User: This site on an OB-fold protein from Eggerthella mixes greasy side chains with charged ones and exposed loop backbone. How does a nanobody cover the first while satisfying the rest?

The target: MVYHAWKYDDPSLSYNSYTVADLLNELEGNAMRAKDAHKNELVQLKGYIAGFDASGSYVTVGTSDRWSFDDVRCDIETDEQKAILSDHSVGDYICLQGKITMVGELLGYSMDIHRIL

The starting nanobody: QVQLQESGGGLVQAGGSLRLSCAASGNNISTYAVGWYRQAPGKEREFVAGINSGGSTRYADSVKGRFTISRDNAKNTVYLQMNSLKPEDTAVYYCAVEQRSPYRKGEIDEYWGQGTQVTVSS

Backbone model:
């Protein structure tokens, strides 16, 4: 468990790139297949900040549409990530790398943030 | 440990309306996302409508503009208002709830009701 934090800086790790729209389209197409393809996947996620959790535990990242049902929940893992995200606002375009931890038919995607680019 | 009980199904003429209820017991579902699904004989179960804990909604294209999902957290109940019903809406309707597991990161707690029959005659 502790050694997973150390692996975040491993330059051999490969992150597959997606927009939020890509991931939502796959979920709407077939939720079982989306879960099989993406749960535990290392991803580079591109999208727009939709909201900030008041307790500082996560941010939500969506499409450019302001009324998204299935924003991606991106869990904040370090004080450094929190500090970076504190300088952002809703609507900002953001690119981050991490691991998808959950795919739910109603809940959408969740991920752990490894780094913000 | 959530039990879900659907009600409000029945026989209705085309063009009519029904209101389905999904009453939860065993735990409060205010933090759950809730979905309505339907299954016609010989067909796969399909998504109809969803509402998240924040109140945002999503609908299948086939019901958009005719069906409305809502929740009453004080009554621990979710509703599906079904207007302008068509024979194609005939199915068993199920409610289901999902939340992020509070005990296991990355896991989903999911519970399903038993279903209620909706029959739309022409």
């Amino acid at each position: 468990m502790v050694y997973h934090a150390w692996k975040y800086d491993d330059p051999s790790l490969s992150y597959n790139s997606y927009t939020v729209a890509d991931l939502l389209n796959e979920l709407e197409g077939n939720a079982m297949r989306a879960k099989d393809a993406h749960k535990n996947e290392l991803v580079q996620l591109k999208g727009y900040i939709a909201g900030f959790d008041a307790s500082g535990s996560y941010v939500t990242v969506g499409t450019s549409d302001r009324w998204s049902f299935d924003d991606v929940r991106c869990d904040i893992e370090t004080d450094e990530q929190k500090a970076i995200l504190s300088d952002h606002s809703v609507g900002d375009y953001i690119c981050l790398q991490g691991k998808i931890t959950m795919v739910g038919e109603l809940l959408g995607y969740s991920m752990d943030i490894h780094r913000i680019l | 440990q959530v039990q879900l009980q659907e009600s409000g199904g029945g026989l209705v003429q085309a063009g009519g309306s029904l209101r389905l209820s999904c009453a939860a017991s065993g735990n409060n579902i205010s933090t759950y996302a809730v979905g309505w699904y339907r299954q016609a004989p010989g067909k796969e179960r399909e998504f109809v409508a969803g509402i998240n804990s924040g109140g945002s909604t999503r609908y299948a294209d086939s019901v958009k503009g005719r069906f409305t999902i809502s929740r009453d957290n004080a009554k621990n109940t979710v509703y599906l208002q079904m207007n302008s019903l068509k024979p194609e809406d005939t199915a068993v309707y199920y409610c289901a709830v999902e939340q992020r597991s509070p005990y296991r990161k990355g896991e989903i707690d999911e519970y399903w009701g038993q279903g209620t029959q909706v029959t739309v005659s022409s």

Reply: That depends on where each side chain sits. All structures and outcomes here are computed, not measured, with each effect drawn from comparing predicted interfaces. Numbering runs sequentially along each chain, with no antibody scheme, and each step mutates the running best.

User: Start with G35S in CDR1: gain, loss, or wash?

Reply: A large predicted loss. The binder's Gly35 only grazes the target's Leu106, and with serine the model finds no reliable way to dock. There may be no room for a side chain here.

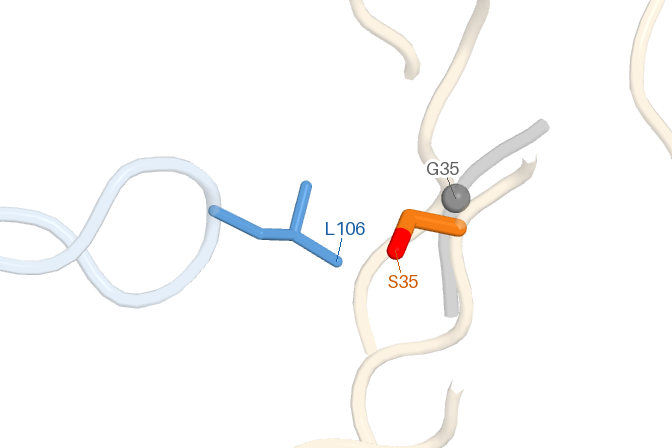
G35S near the target's Leu106, with the old side chain gray, the new one orange and target residues blue. Here and below, any dashes link polar atoms that lie close in one sampled model; only those that persist from model to model count as bonds in the text.

User: Does R58Y in CDR2 leave binding better or worse than the running best?

Reply: Far worse, by prediction. The binder's Arg58 lies against the target's Phe69, forms a salt bridge with Asp70 and hydrogen-bonds to the Glu105 backbone. Tyrosine leaves the docking uncertain, perhaps because a broad, rigid ring cannot fit where a flexible chain does.

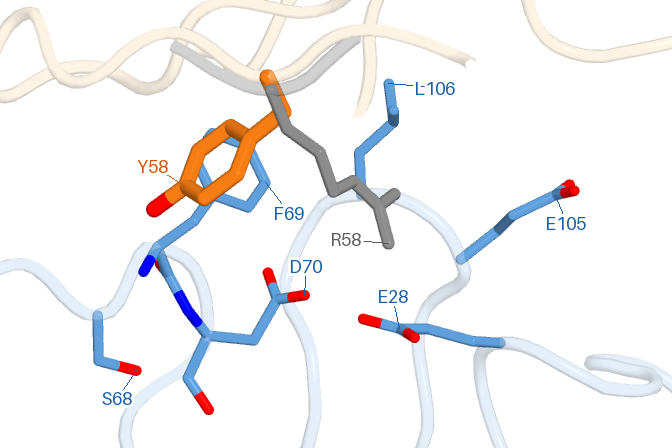
R58Y laid onto the earlier design's pose, near the target's Phe69, Asp70 and Glu105.

User: What does S56I in CDR2 do to affinity?

Reply: It raises predicted affinity. Serine touches the target's Phe69, while isoleucine reaches Trp67 too, and a branched hydrocarbon plausibly suits these aromatic rings. The binder's Arg100 gains a hydrogen bond to the target's Tyr109 backbone, though Arg58 loses its bond to the target's Glu105, and Gly106 its bond to the target's Lys39. S56I is carried forward.

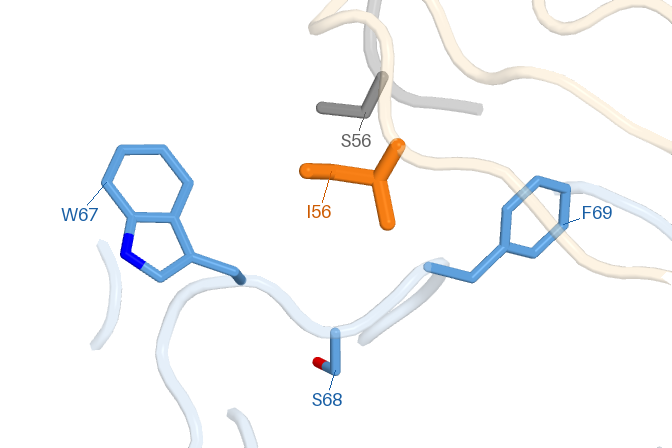
S56I beside the target's Trp67, Ser68 and Phe69.

User: Would you expect K105P in CDR3 to help the binder engage?

Reply: No, it should hinder engagement severely. The binder's Lys105 forms salt bridges with the target's Glu77 and Asp112, whereas proline makes no lasting contact. The binder's Arg100 also loses hold of the target's Leu107 and Tyr109. Both the missing charge and proline's constraint on the loop could contribute.

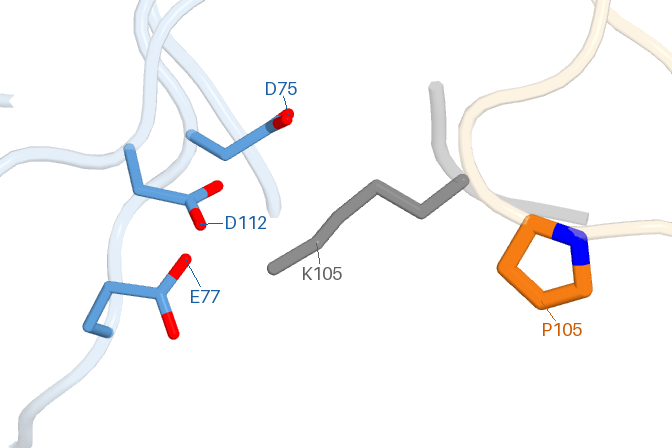
K105P near the target's Asp75, Glu77 and Asp112.

User: Quick check on E98K in CDR3: gain, loss, or wash?

Reply: A large computed loss, with no dependable docking. The binder's Glu98 sits near the target's like-charged Glu105, so reversing the charge looks attractive. But it also rests against the target's Leu106 and Leu107 and hydrogen-bonds to the Leu106 backbone. Lysine cannot accept a bond from a backbone NH, which probably matters more.

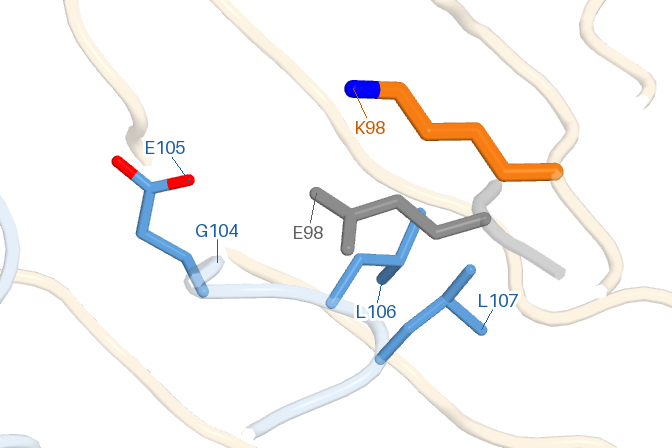
E98K beside the target's loop from Gly104 to Leu107.

User: Is G50Q in CDR2 better or worse than the running best?

Reply: Predicted binding is worse. The binder's Gly50 hardly meets the target's Phe69, while glutamine contacts Phe69 and Leu106 and bonds to the Leu106 backbone. Other contacts form too, but the binder's Phe47 leaves Leu106, and Asn52 and Arg100 lose bonds to the target's backbone. The added bulk may displace contacts that fit better.

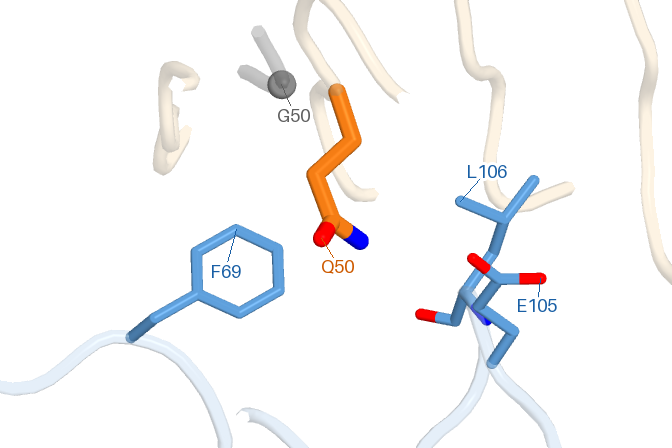
G50Q near the target's Phe69, Glu105 and Leu106.

User: How does G106H in CDR3 affect affinity?

Reply: Modelled affinity rises. Glycine only skims the target's Thr101 and Met102. Histidine settles against Thr101, and its backbone hydrogen-bonds to the target's Lys39. The binder's Ala33, Ile56 and Arg58 add contacts with the target's Leu107, Ser68 and Asp70, respectively, although Asn52 and Arg100 give some up. The ring seems to fill unused space, and G106H joins S56I in the running best.

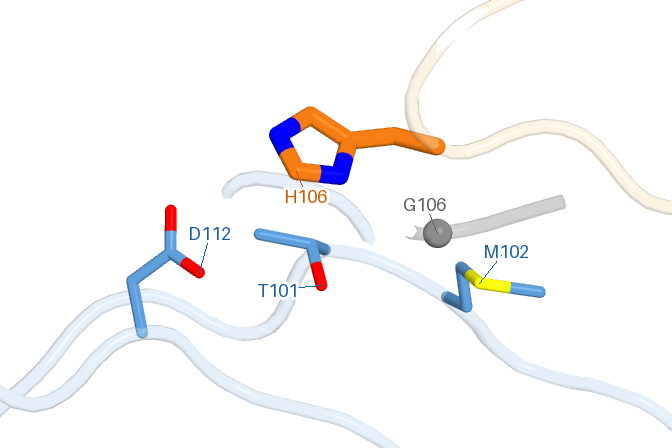
G106H near the target's Thr101, Met102 and Asp112.

User: Should R100S in CDR3 help engagement?

Reply: No, it is expected to hinder it. The binder's Arg100 lies against the target's Arg73 and Met102 and hydrogen-bonds to Ser110. Serine keeps only the Met102 contact. Arginine's reach apparently outweighs any repulsion from Arg73.

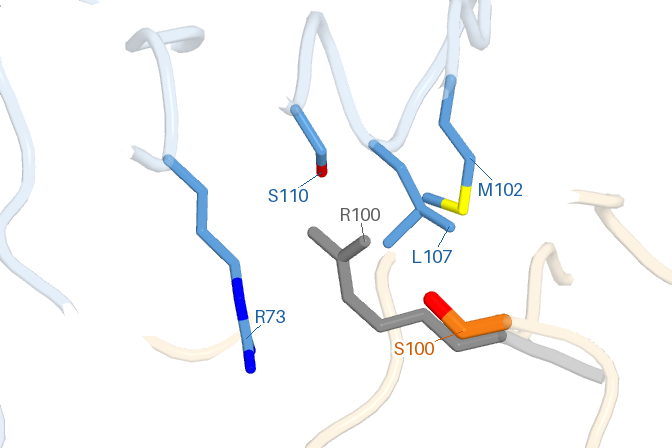
R100S among the target's Arg73, Met102, Leu107 and Ser110.

User: And G35T: gain, loss, or wash?

Reply: A large predicted loss. Glycine's faint contact with the target's Leu106 gives way to no trustworthy complex, as with serine. That fits a shortage of space, or a backbone that needs glycine.

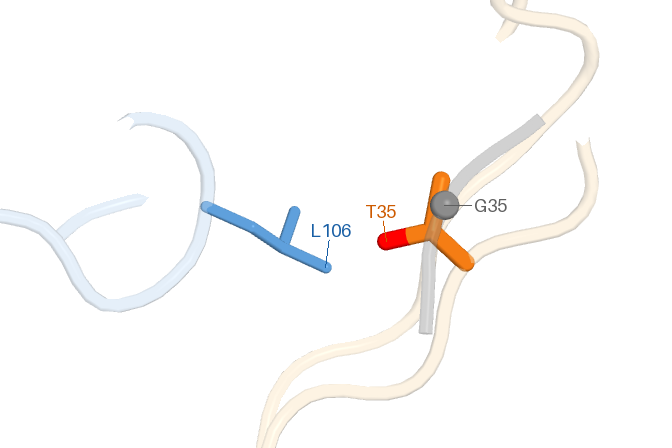
G35T near the target's Leu106.

User: Does V34I in CDR1 leave binding better or worse?

Reply: Neither; predicted binding looks about equal. Valine and isoleucine both just brush the target's Leu106. The binder's Asn52 regains a bond to the target's Phe69 backbone without evident benefit, and valine stays.

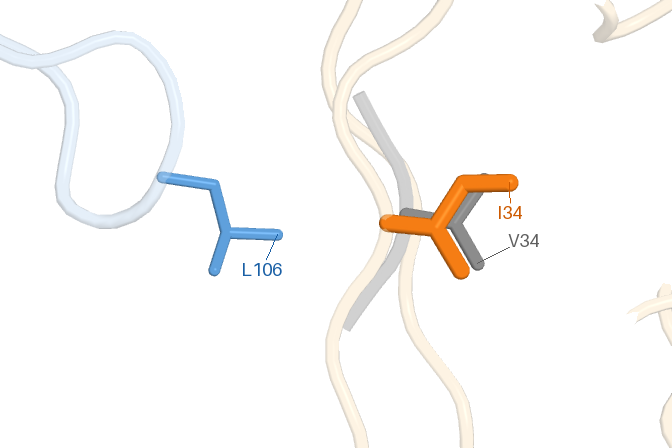
V34I near the target's Leu106.

User: What happens to affinity with E98M?

Reply: Computed affinity falls. In the running best, the binder's Glu98 touches the target's Gly104, Leu106 and Leu107 and hydrogen-bonds to the backbone of Glu105, Leu106 and Leu107. Methionine keeps the leucine contacts but none of those bonds. Greasy contact alone seems insufficient for this loop.

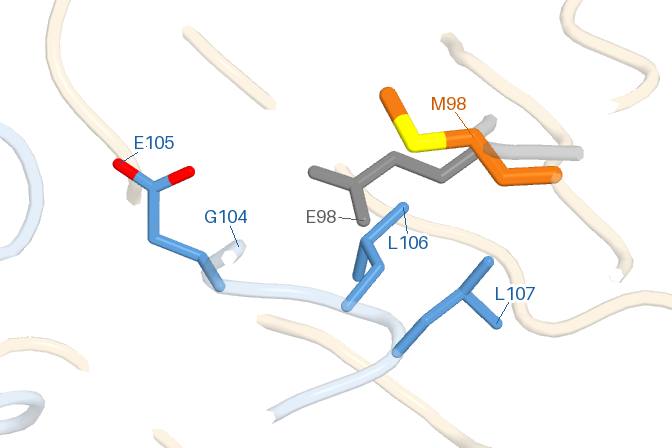
E98M beside the target's Gly104, Glu105, Leu106 and Leu107.

User: Would you expect R58M to help?

Reply: No, predicted engagement seems unaffected, so arginine stays. Methionine loses the salt bridge to the target's Asp70 but still lies against Phe69. Given the tyrosine result, a slender, flexible chain appears to matter more here than charge.

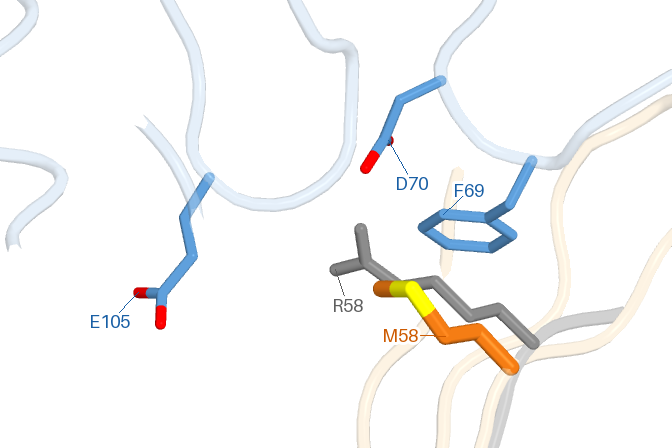
R58M near the target's Phe69, Asp70 and Glu105.

User: Next is E98Q: gain, loss, or wash?

Reply: A modelled loss. Glutamine has nearly glutamate's shape and still touches the target's Leu106 and Leu107, yet the backbone hydrogen bonds and the Gly104 contact disappear. Alongside lysine and methionine, this suggests that the loop's NH groups prefer a charged carboxylate, with both oxygens able to accept bonds.

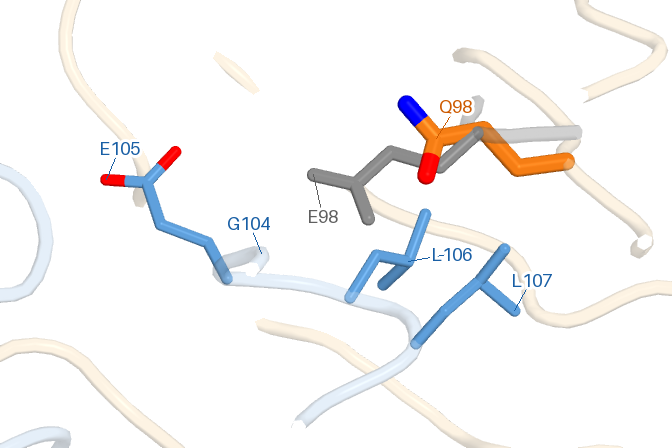
E98Q beside the target's loop from Gly104 to Leu107.

User: Is binding better or worse with G35D?

Reply: Far worse, in the prediction. Where glycine sits lightly by the target's Leu106, aspartate yields no convincing arrangement. Burying a charge beside a leucine could add to any crowding.

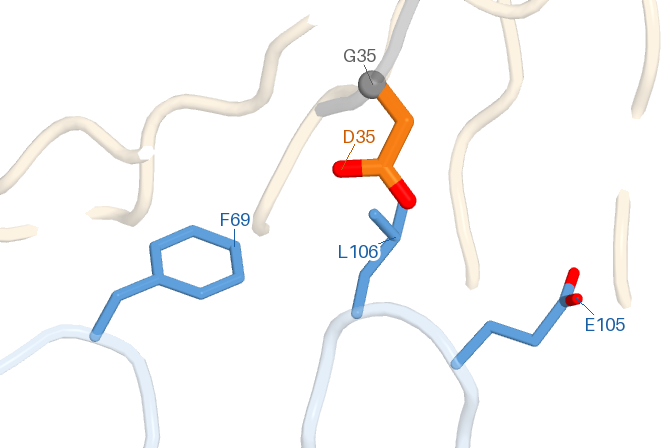
G35D laid onto the earlier design's pose, near the target's Phe69, Glu105 and Leu106.

User: What does G35F do to affinity?

Reply: It sharply lowers predicted affinity. A hydrophobic ring might seem a natural partner for the target's Leu106, but the docking is again unreliable. Polar, charged and aromatic replacements all fare alike, which points to simply having a side chain as the problem.

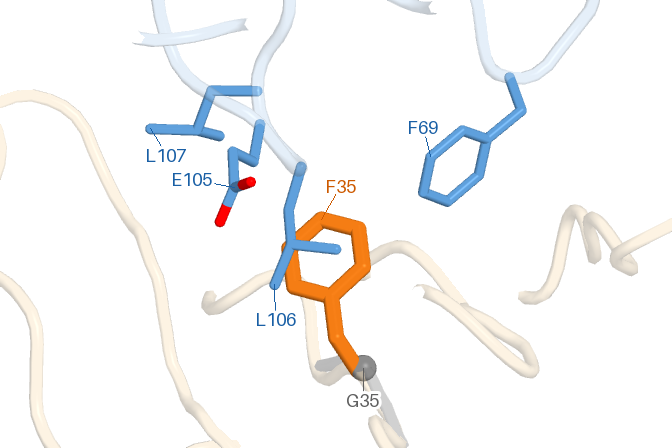
G35F laid onto the earlier design's pose, near the target's Phe69, Leu106 and Leu107.

User: Should I51R in CDR2 help the binder engage?

Reply: No, it should hinder engagement. Either residue has only marginal contact with the target's Phe69, but with arginine the binder's Phe47 loses the target's Leu106, and Glu98 loses the target's Gly104. This position usually faces a nanobody's core, so a charge may disturb the binding face indirectly.

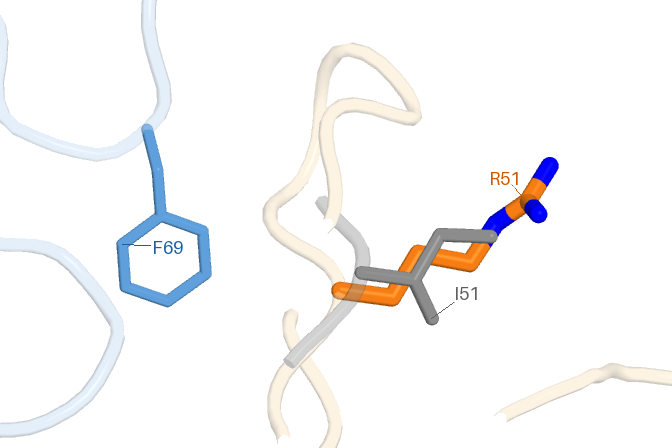
I51R near the target's Phe69.

User: How about V34A: gain, loss, or wash?

Reply: A predicted loss. The slight contact with the target's Leu106 is unchanged, but the binder's Ala33 slips off the target's Leu107, and His106 loses its bond to the target's Lys39. Valine's bulk may support the binding loops from within.

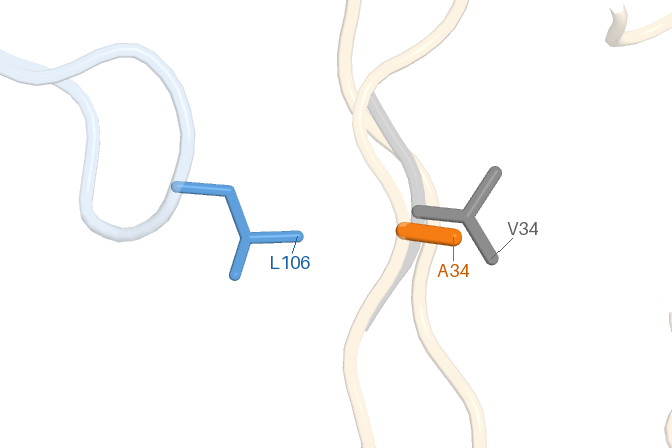
V34A near the target's Leu106.

User: Does V34Y leave binding better or worse than the running best?

Reply: Neither; computed binding is about level, and valine stays. Tyrosine also scarcely reaches the target's Leu106. The position seems to need at least valine's bulk, though the contacts do not explain how so large a ring is accommodated.

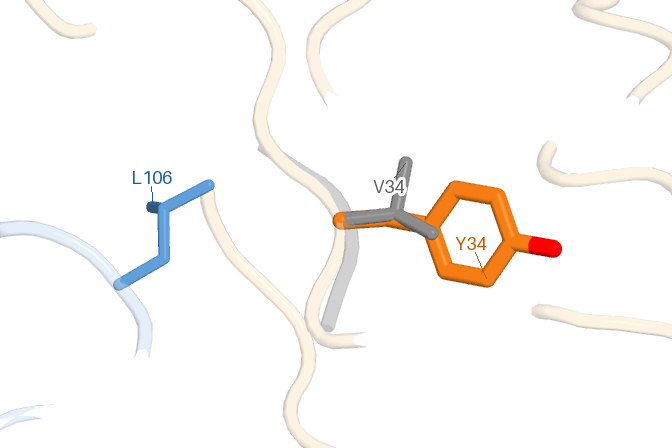
V34Y near the target's Leu106.

User: Which design is best overall?

Reply: The one carrying S56I/G106H. It is predicted to bind far better than the start, with moderate confidence in the modelled interface.

Its sequence: QVQLQESGGGLVQAGGSLRLSCAASGNNISTYAVGWYRQAPGKEREFVAGINSGGITRYADSVKGRFTISRDNAKNTVYLQMNSLKPEDTAVYYCAVEQRSPYRKHEIDEYWGQGTQVTVSS

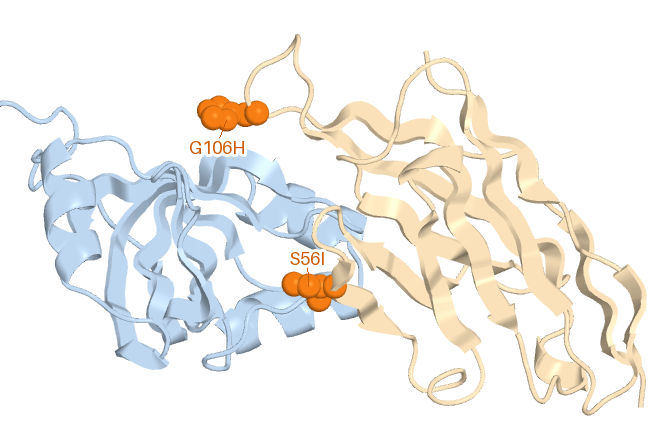
The whole final complex, target pale blue and binder pale orange, with the side chains changed by S56I/G106H as orange spheres.

User: So what does this target want from a binder?

Reply: The predictions favor a close fit around the target's loop from Gly104 to Leu107. The binder's Glu98 supplies a carboxylate for its backbone, while Ala33, framework Phe47 and Ile108 cover its leucines. For the target's Trp67 and Phe69, they favor a hydrophobic side chain at binder position 56 and a long, flexible one at 58, either arginine or methionine.

In CDR3, they favor Arg100 reaching the target's Met102 and Ser110, and His106 against the target's Thr101. The binder's Glu107 forms a salt bridge with the target's Lys39, though no mutation tests it. Lysine is preferred to proline at binder position 105, even though its earlier salt bridges are not among the final design's main contacts.

On the binder, the predictions argue against replacing Gly35 or Glu98, putting glutamine at 50 or tyrosine at 58, shortening Arg100, shrinking Val34 or adding charge at 51. They favor extra bulk where it meets open target surface, as at 56 and 106, while leaving room for the target's Leu106.